Researcher: The site on this very short patch repair endonuclease, from Alphaproteobacteria, mixes aromatic and aliphatic side chains with arginines and lysines. A minibinder has to cover greasy surface while accommodating positive charge.

The target sequence is MPSDSSTQPEPPVPAARSALMSRVRGANTKPELVVRRAVHALGYRFRLHRRDLPGSPDLVFPRLRLALFVHGCFWHRHQGCRRTTTPKTRVEFWANKFEANVRRDERVVAELQALGWRCETIWECETARPDELQPKLKRLLEAADRRPVS

The starting binder is NEEEEEELEEAKQMFKMAMGFLYNDLQDGTLTPEKIDEYIEMFKDMRDDFRAFGDYENAETAQEIIELLELLQ

A model of the two together, with the target as the first chain:
């Protein structure tokens, strides 16, 4: 009986959870890096870890009072987008998940706006087109850079 | 053909979305035992779809996710 290779211990539950988090994290990170590079190239400074704000925005510009989200098109239901397809199986399951995610997005924006933050979204598909991404980011940042004298 | 390419693209999008939902539930602490069972069934279906399409790499990734979910039970 080949017993030695089949007796390797399974990872503990905390290690399994951590491994699972790591395995699925990549699904959401590459568009954020593209946006971060583009923002930096435009000369703006930002923070990445404002978890004390509703929705934990992907980029935060405190001086501009701007919260910027980088949304996966399929995940967050980007209207009119080729990537925002409708699954043909398990339709009710997916509809419920999409609805919950859209409601969370709407609630987060409302909460941030109530706290005095401007909210803007960059869609995953836009990060694939640098000639369109840069002008959009420049417009968003310049609009937010306009501040009233108080 | 064109229909097969569309079906594979849908499967890849569903797969990326499923991983994103799981990530969110893990991060928010809302991954209940019932949700773990649902995810396992879903990733098994996706693994089998990828195998049928010949997308062995995504099928292996789905299998790894299934095994990790089973360890959480």

Modeller: All structures and binding changes here are computed predictions, not measurements. Each mutant is built on the running best and compared with it.

Researcher: Take L22Y+E38S+M46Q. In the binder's first helix, Leu22 rests on target Leu20. In its second, Glu38 grazes target Phe93 and Met46 lies against Trp94.

Modeller: Predicted binding is reduced, and no reliable pose emerges. Adding polar groups at two greasy contacts may be the cost, but the substitutions cannot be separated.

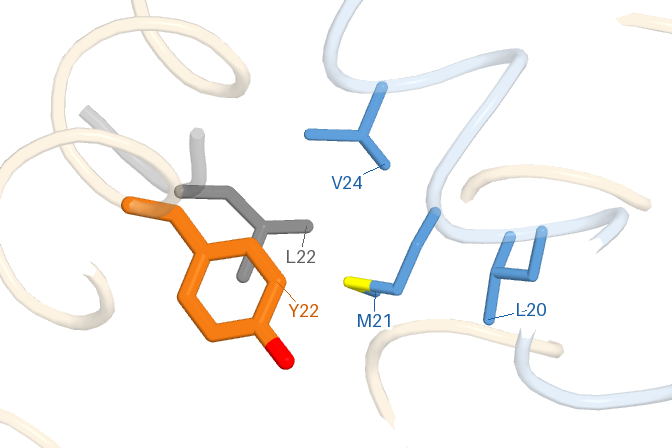
L22Y beside target Leu20, Met21 and Val24, with the old side chain gray, the new one orange and target residues blue. The close-ups each come from a single predicted structure, whose polar contacts are dashed; the text follows the consensus of the predictions, so the two can differ.

Researcher: What about Y23R+I65V? Binder Tyr23 covers target Met21, Val24 and Arg25, while Ile65, in the third helix, meets Val24.

Modeller: Predicted binding is essentially unchanged, so the starting design stays. The pose is uncertain, leaving no contacts to explain the tie.

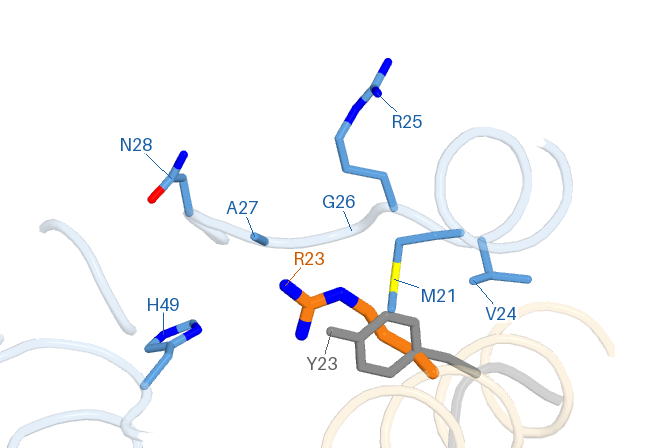
Y23R with target Met21, Val24, Arg25 and nearby residues.

Researcher: Y23W+I65S+L69I changes the same two positions, plus binder Leu69, which touches target Leu20.

Modeller: It ranks lower, without a dependable pose. Serine may cover target Val24 less well than isoleucine or valine, though either other substitution could be responsible.

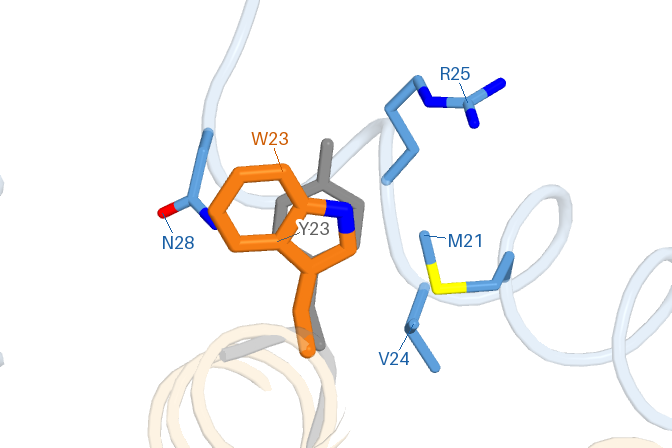
Y23W overlaid on the earlier pose, near target Met21, Val24, Arg25 and Asn28.

Researcher: And K12I+M19N+K35D? Binder Lys12 has no lasting contact, Met19 sits on target Val24 and Ala27, and Lys35, in the second helix, lies near target Lys97.

Modeller: It comes out ahead in the prediction and becomes the running best. Asp35 forms a salt bridge with target Lys97, Asn19 keeps only Val24, and Ile12 stays off the interface. Binder Tyr39 also settles on target Phe93. Turning repulsion into attraction is the likeliest reason, although K35D is not isolated.

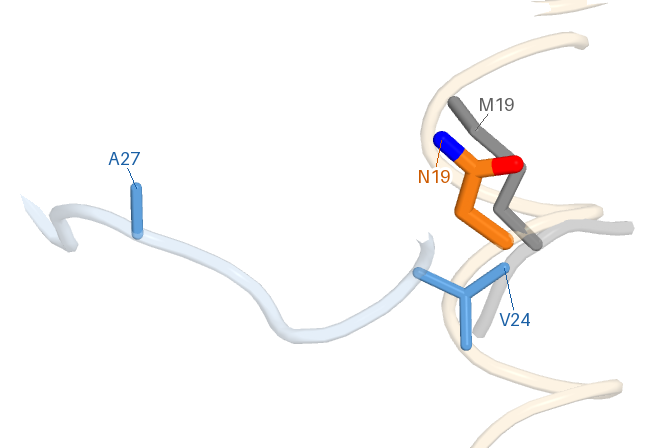
M19N beside target Val24 and Ala27.

Researcher: Next is F21L+E41M+E64L. Binder Phe21 nestles among target Trp75, Trp94, Lys97, Phe98 and Asn101. Glu41 has a backbone hydrogen bond with target Arg90, and Glu64 pairs with Arg23.

Modeller: This mutant scores below the running best, and its placement is unresolved. Removing two acids near target arginines could matter, and nothing singles out the leucine at 21.

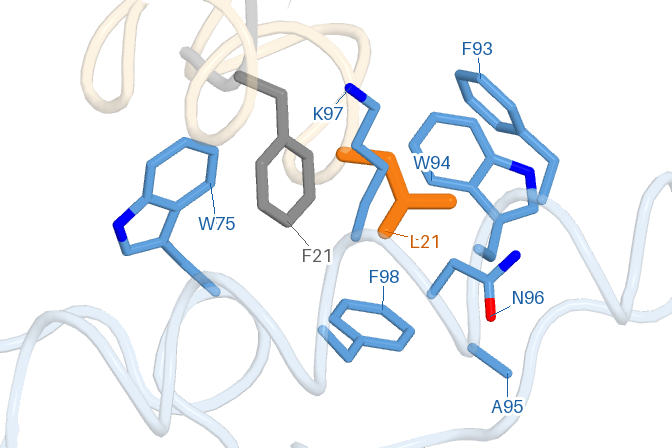
F21L overlaid on the earlier pose, near target Trp75, Trp94, Lys97 and Phe98.

Researcher: How does M42L+E64F+L69Y fare? Binder Met42 touches target Arg90, Phe93 and Trp94, Glu64 pairs with Arg23, and Leu69 meets Leu20.

Modeller: The modelled interaction gets much weaker, with no trustworthy pose. Again the acid facing target Arg23 is gone, and two new rings may crowd the binder's third helix.

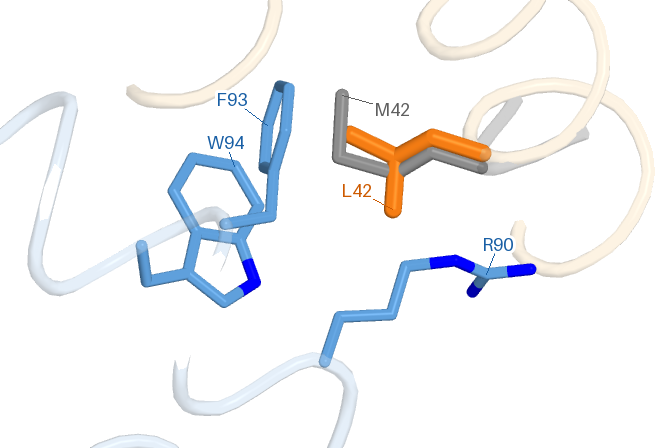
M42L overlaid on the earlier pose, with target Arg90, Phe93 and Trp94.

Researcher: What does K16E do alone? Binder Lys16, in the first helix, has no consistent target partner.

Modeller: It ranks about level and is not kept. Glu16 just brushes target Ala27, and binder Ala18 comes against Trp94. The acid finds no positive partner, which may be why reversing the charge does so little.

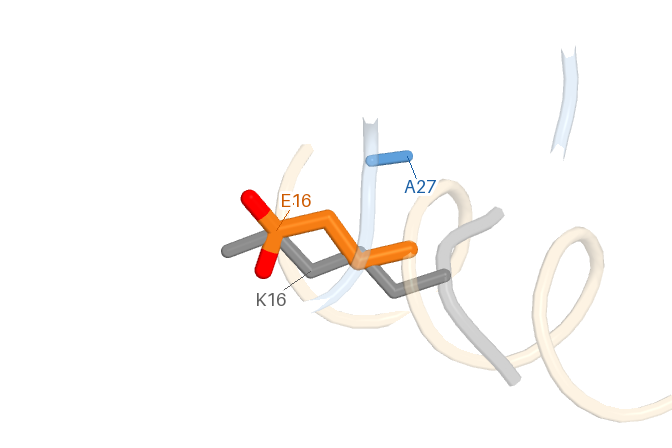
K16E beside target Ala27.

Researcher: Consider Y39K+D45E, in the second helix. Binder Tyr39 lies on target Phe93, and Asp45 forms a salt bridge with Arg90.

Modeller: It falls far behind in the prediction and has no settled pose. Lysine would replace an aromatic contact with positive charge near target Lys97. Glutamate keeps its charge, though its extra length could also disturb the pairing.

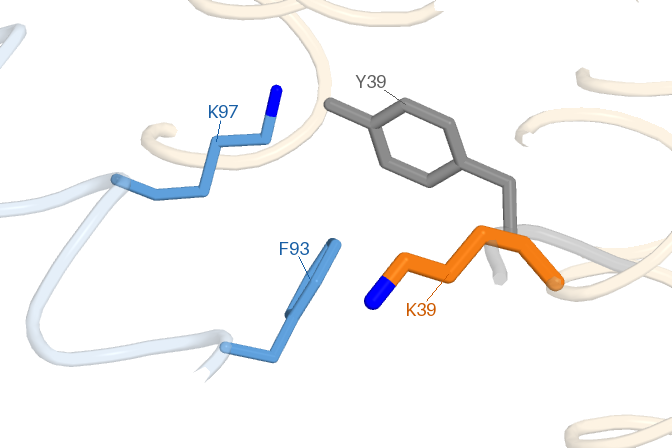
Y39K overlaid on the earlier pose, with target Phe93 and Lys97.

Researcher: And F21T+L22F+D25A? Binder Phe21 occupies the target's aromatic pocket, Leu22 touches Leu20 and Val24, and Asp25 pairs with Lys97.

Modeller: Predicted binding is sharply reduced, and the pose is unreliable. Threonine is probably too small and polar for the pocket, and alanine cannot make the salt bridge. The phenylalanine's share is unknown.

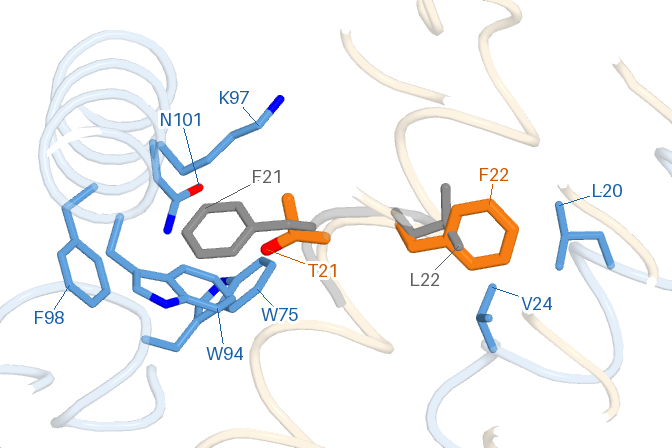
F21T and L22F overlaid on the earlier pose, near target Leu20, Val24, Trp75, Trp94 and Phe98.

Researcher: F21L+D35F+L71E changes that pocket residue too, along with binder Asp35, paired with target Lys97, and Leu71, which touches target Ala16.

Modeller: It ranks lower, with no clear placement. Losing a salt bridge and charging a nonpolar contact are both plausible costs, so the effect of Leu21 remains open.

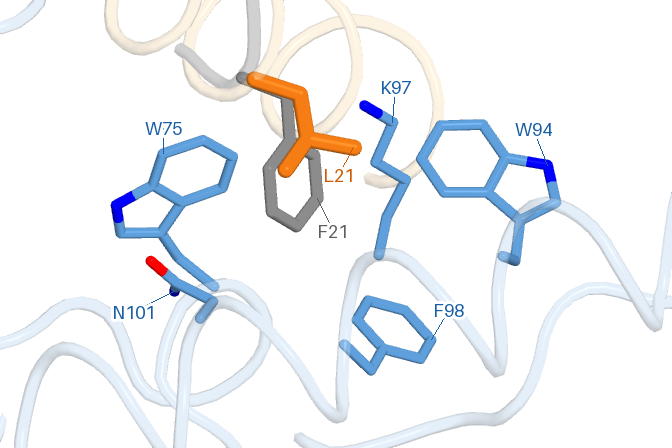
F21L among target Trp75, Trp94, Lys97, Phe98 and Asn101.

Researcher: What about E10I+L26M+D35E? Binder Glu10 has no steady contact in the running best. Leu26 touches target Leu20 and Met21 and has a backbone hydrogen bond with Arg17, while Asp35 pairs with Lys97.

Modeller: The modelled interaction holds steady, so nothing carries forward. Met26 keeps those contacts and adds packing on target Arg17, Glu35 still reaches Lys97, and Ile10 finds no partner. Binder Asp28 loses its salt bridge with target Arg104. Preserving the chemistry at 26 and 35 probably explains the tolerance.

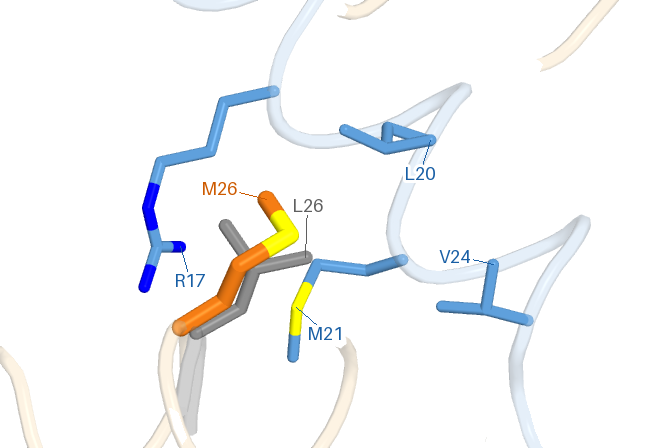
L26M with target Arg17, Leu20, Met21 and Val24.

Researcher: Then A18V+L22D. Binder Ala18 skims target Trp94, and Leu22 rests on Leu20 and Val24.

Modeller: It scores far below the running best, with no credible pose. Burying aspartate against aliphatic side chains is likely costly, and valine may also crowd the tryptophan.

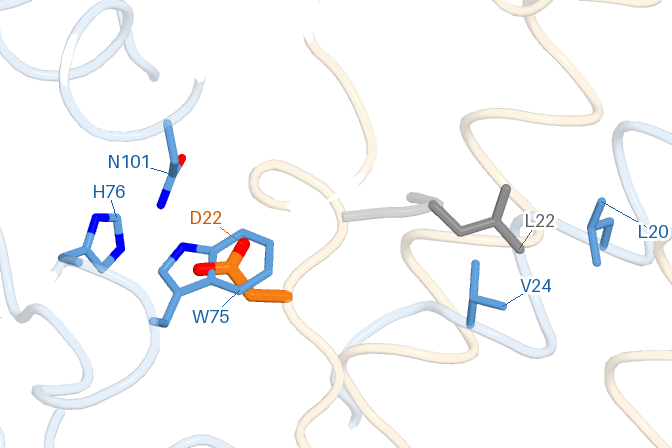
L22D overlaid on the earlier pose, near target Leu20, Val24, Trp75, His76 and Asn101.

Researcher: What happens with L68E? Binder Leu68, in the third helix, lies against target Ala19 and Leu20.

Modeller: Predicted binding is about the same, and the leucine stays. Glu68 still touches target Leu20 and forms a salt bridge with Arg23, which binder Glu64 now also packs against. The contact with target Ala19 goes, as does that of binder Ile65 with Leu20. The new charge pair seems to offset the lost packing.

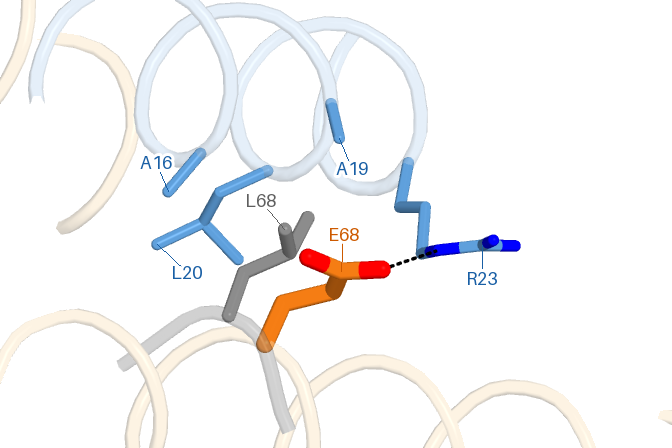
L68E with target Ala16, Ala19, Leu20 and Arg23.

Researcher: And M42A? That second-helix methionine touches target Arg90, Phe93 and Trp94.

Modeller: Predicted binding is improved, making this the running best. Ala42 touches only target Trp94, but binder Ala18 and Tyr39 now pack against that ring too. The smaller side chain probably lets its neighbours close around the tryptophan.

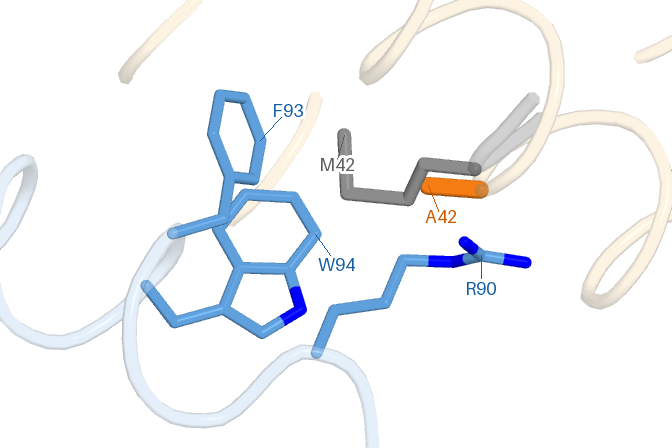
M42A with target Arg90, Phe93 and Trp94.

Researcher: How about N19A+F21D? Binder Asn19 touches target Val24, and Phe21 sits in the pocket lined by Trp75, Trp94 and Phe98.

Modeller: The modelled interaction gets much weaker, and no firm pose is found. A carboxylate among aromatic rings is the likely problem, even with target Lys97 nearby, though N19A may contribute.

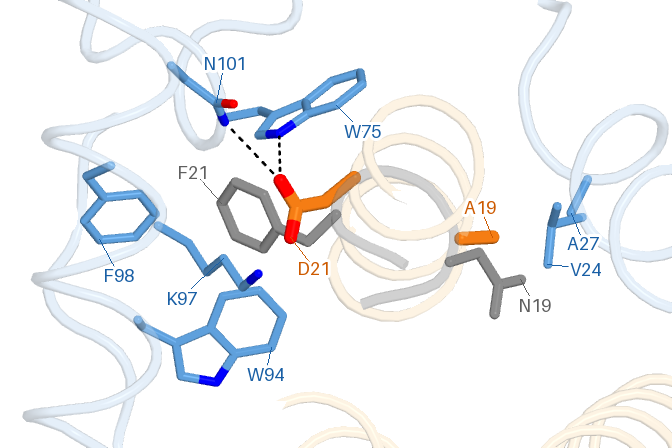
F21D and N19A near target Val24, Ala27, Trp75, Trp94 and Phe98.

Researcher: F21L+T61L alters the same pocket residue and binder Thr61, which sits in the third helix without a regular target contact.

Modeller: It ranks far higher and becomes the running best. Leu21 retains the phenylalanine's partners, and Leu61 stays clear of the target. Binder Asn19 reaches target Ala27, and Lys16 gains a backbone hydrogen bond with Asn28 while approaching the like-charged Arg83. Binder Asp35 loses contact with target Phe93.

The contacts do not explain so large a gain. Leucine may fit the pocket better, or Leu61 may steady the binder's helices. The earlier F21L mutants may have suffered from their other substitutions, but neither change here is isolated.

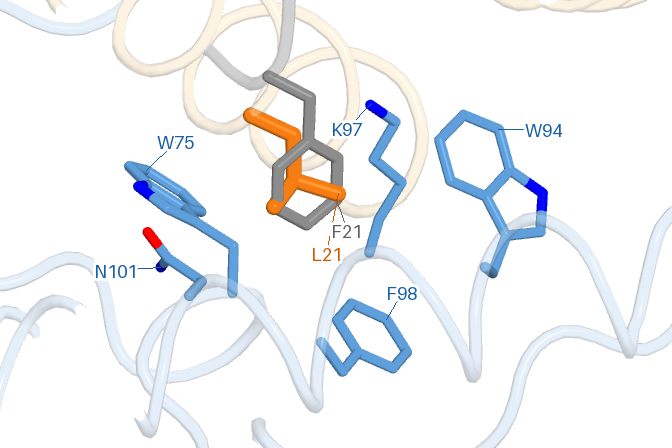
F21L among target Trp75, Trp94, Lys97, Phe98 and Asn101.

Researcher: What of M17E+D28N+L68F? Binder Met17 lies among target Phe74, Trp75, Trp94 and Phe98. Asp28 packs and pairs with Arg104, and Leu68 touches Ala19 and Leu20.

Modeller: It comes out far behind in the prediction, without a convincing pose. Burying glutamate in the aromatic cluster is the main suspect, though neutralizing Asp28 and enlarging Leu68 could add to it.

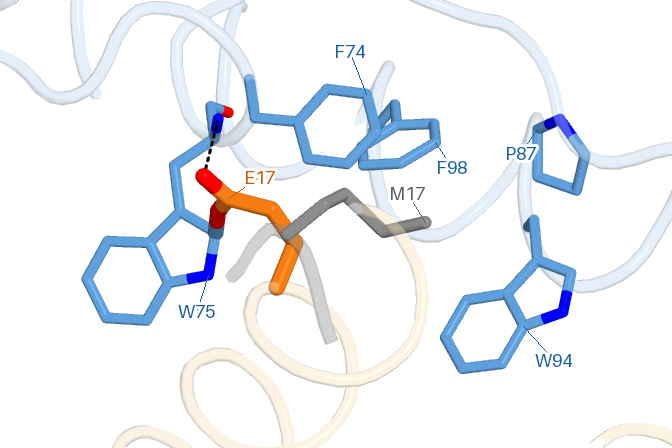
M17E with target Phe74, Trp75, Pro87, Trp94 and Phe98.

Researcher: Which design is best overall?

Modeller: The one carrying K12I+M19N+F21L+K35D+M42A+T61L. It ranks far above the start, and its interface is predicted with confidence.

Its sequence is NEEEEEELEEAIQMFKMANGLLYNDLQDGTLTPEDIDEYIEAFKDMRDDFRAFGDYENAELAQEIIELLELLQ

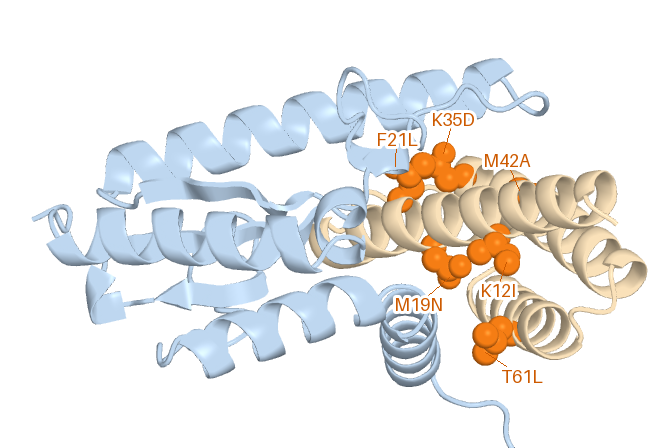
The final complex, with the target pale blue, the binder pale orange and side chains that differ from the start as orange spheres.

Researcher: So what does this target want from a binder?

Modeller: The predictions favor substantial nonpolar side chains, Met17 and Leu21, in the cluster around target Trp75, Trp94 and Phe98. Around Trp94 they favor a small residue at binder position 42, alongside Ala18 and the aromatic Tyr39. Binder Leu22, Tyr23, Leu26, Ile65 and Leu69 cover a second greasy patch at target Leu20, Met21 and Val24.

At the edges, the predictions favor acids facing the target's positive charges: binder Asp25 and an aspartate or glutamate at 35 for Lys97, Asp28 for Arg104, Asp45 for Arg90 and Glu64 for Arg23. An acid is also tolerated at 68, where it can reach that last arginine.

They argue against acids at binder positions 17, 21 and 22, a small polar residue at 21, lysine at 35 or 39, and nonpolar replacements for the paired acids. Those warnings come from combined substitutions, so they are less certain than the preference for alanine over methionine at 42.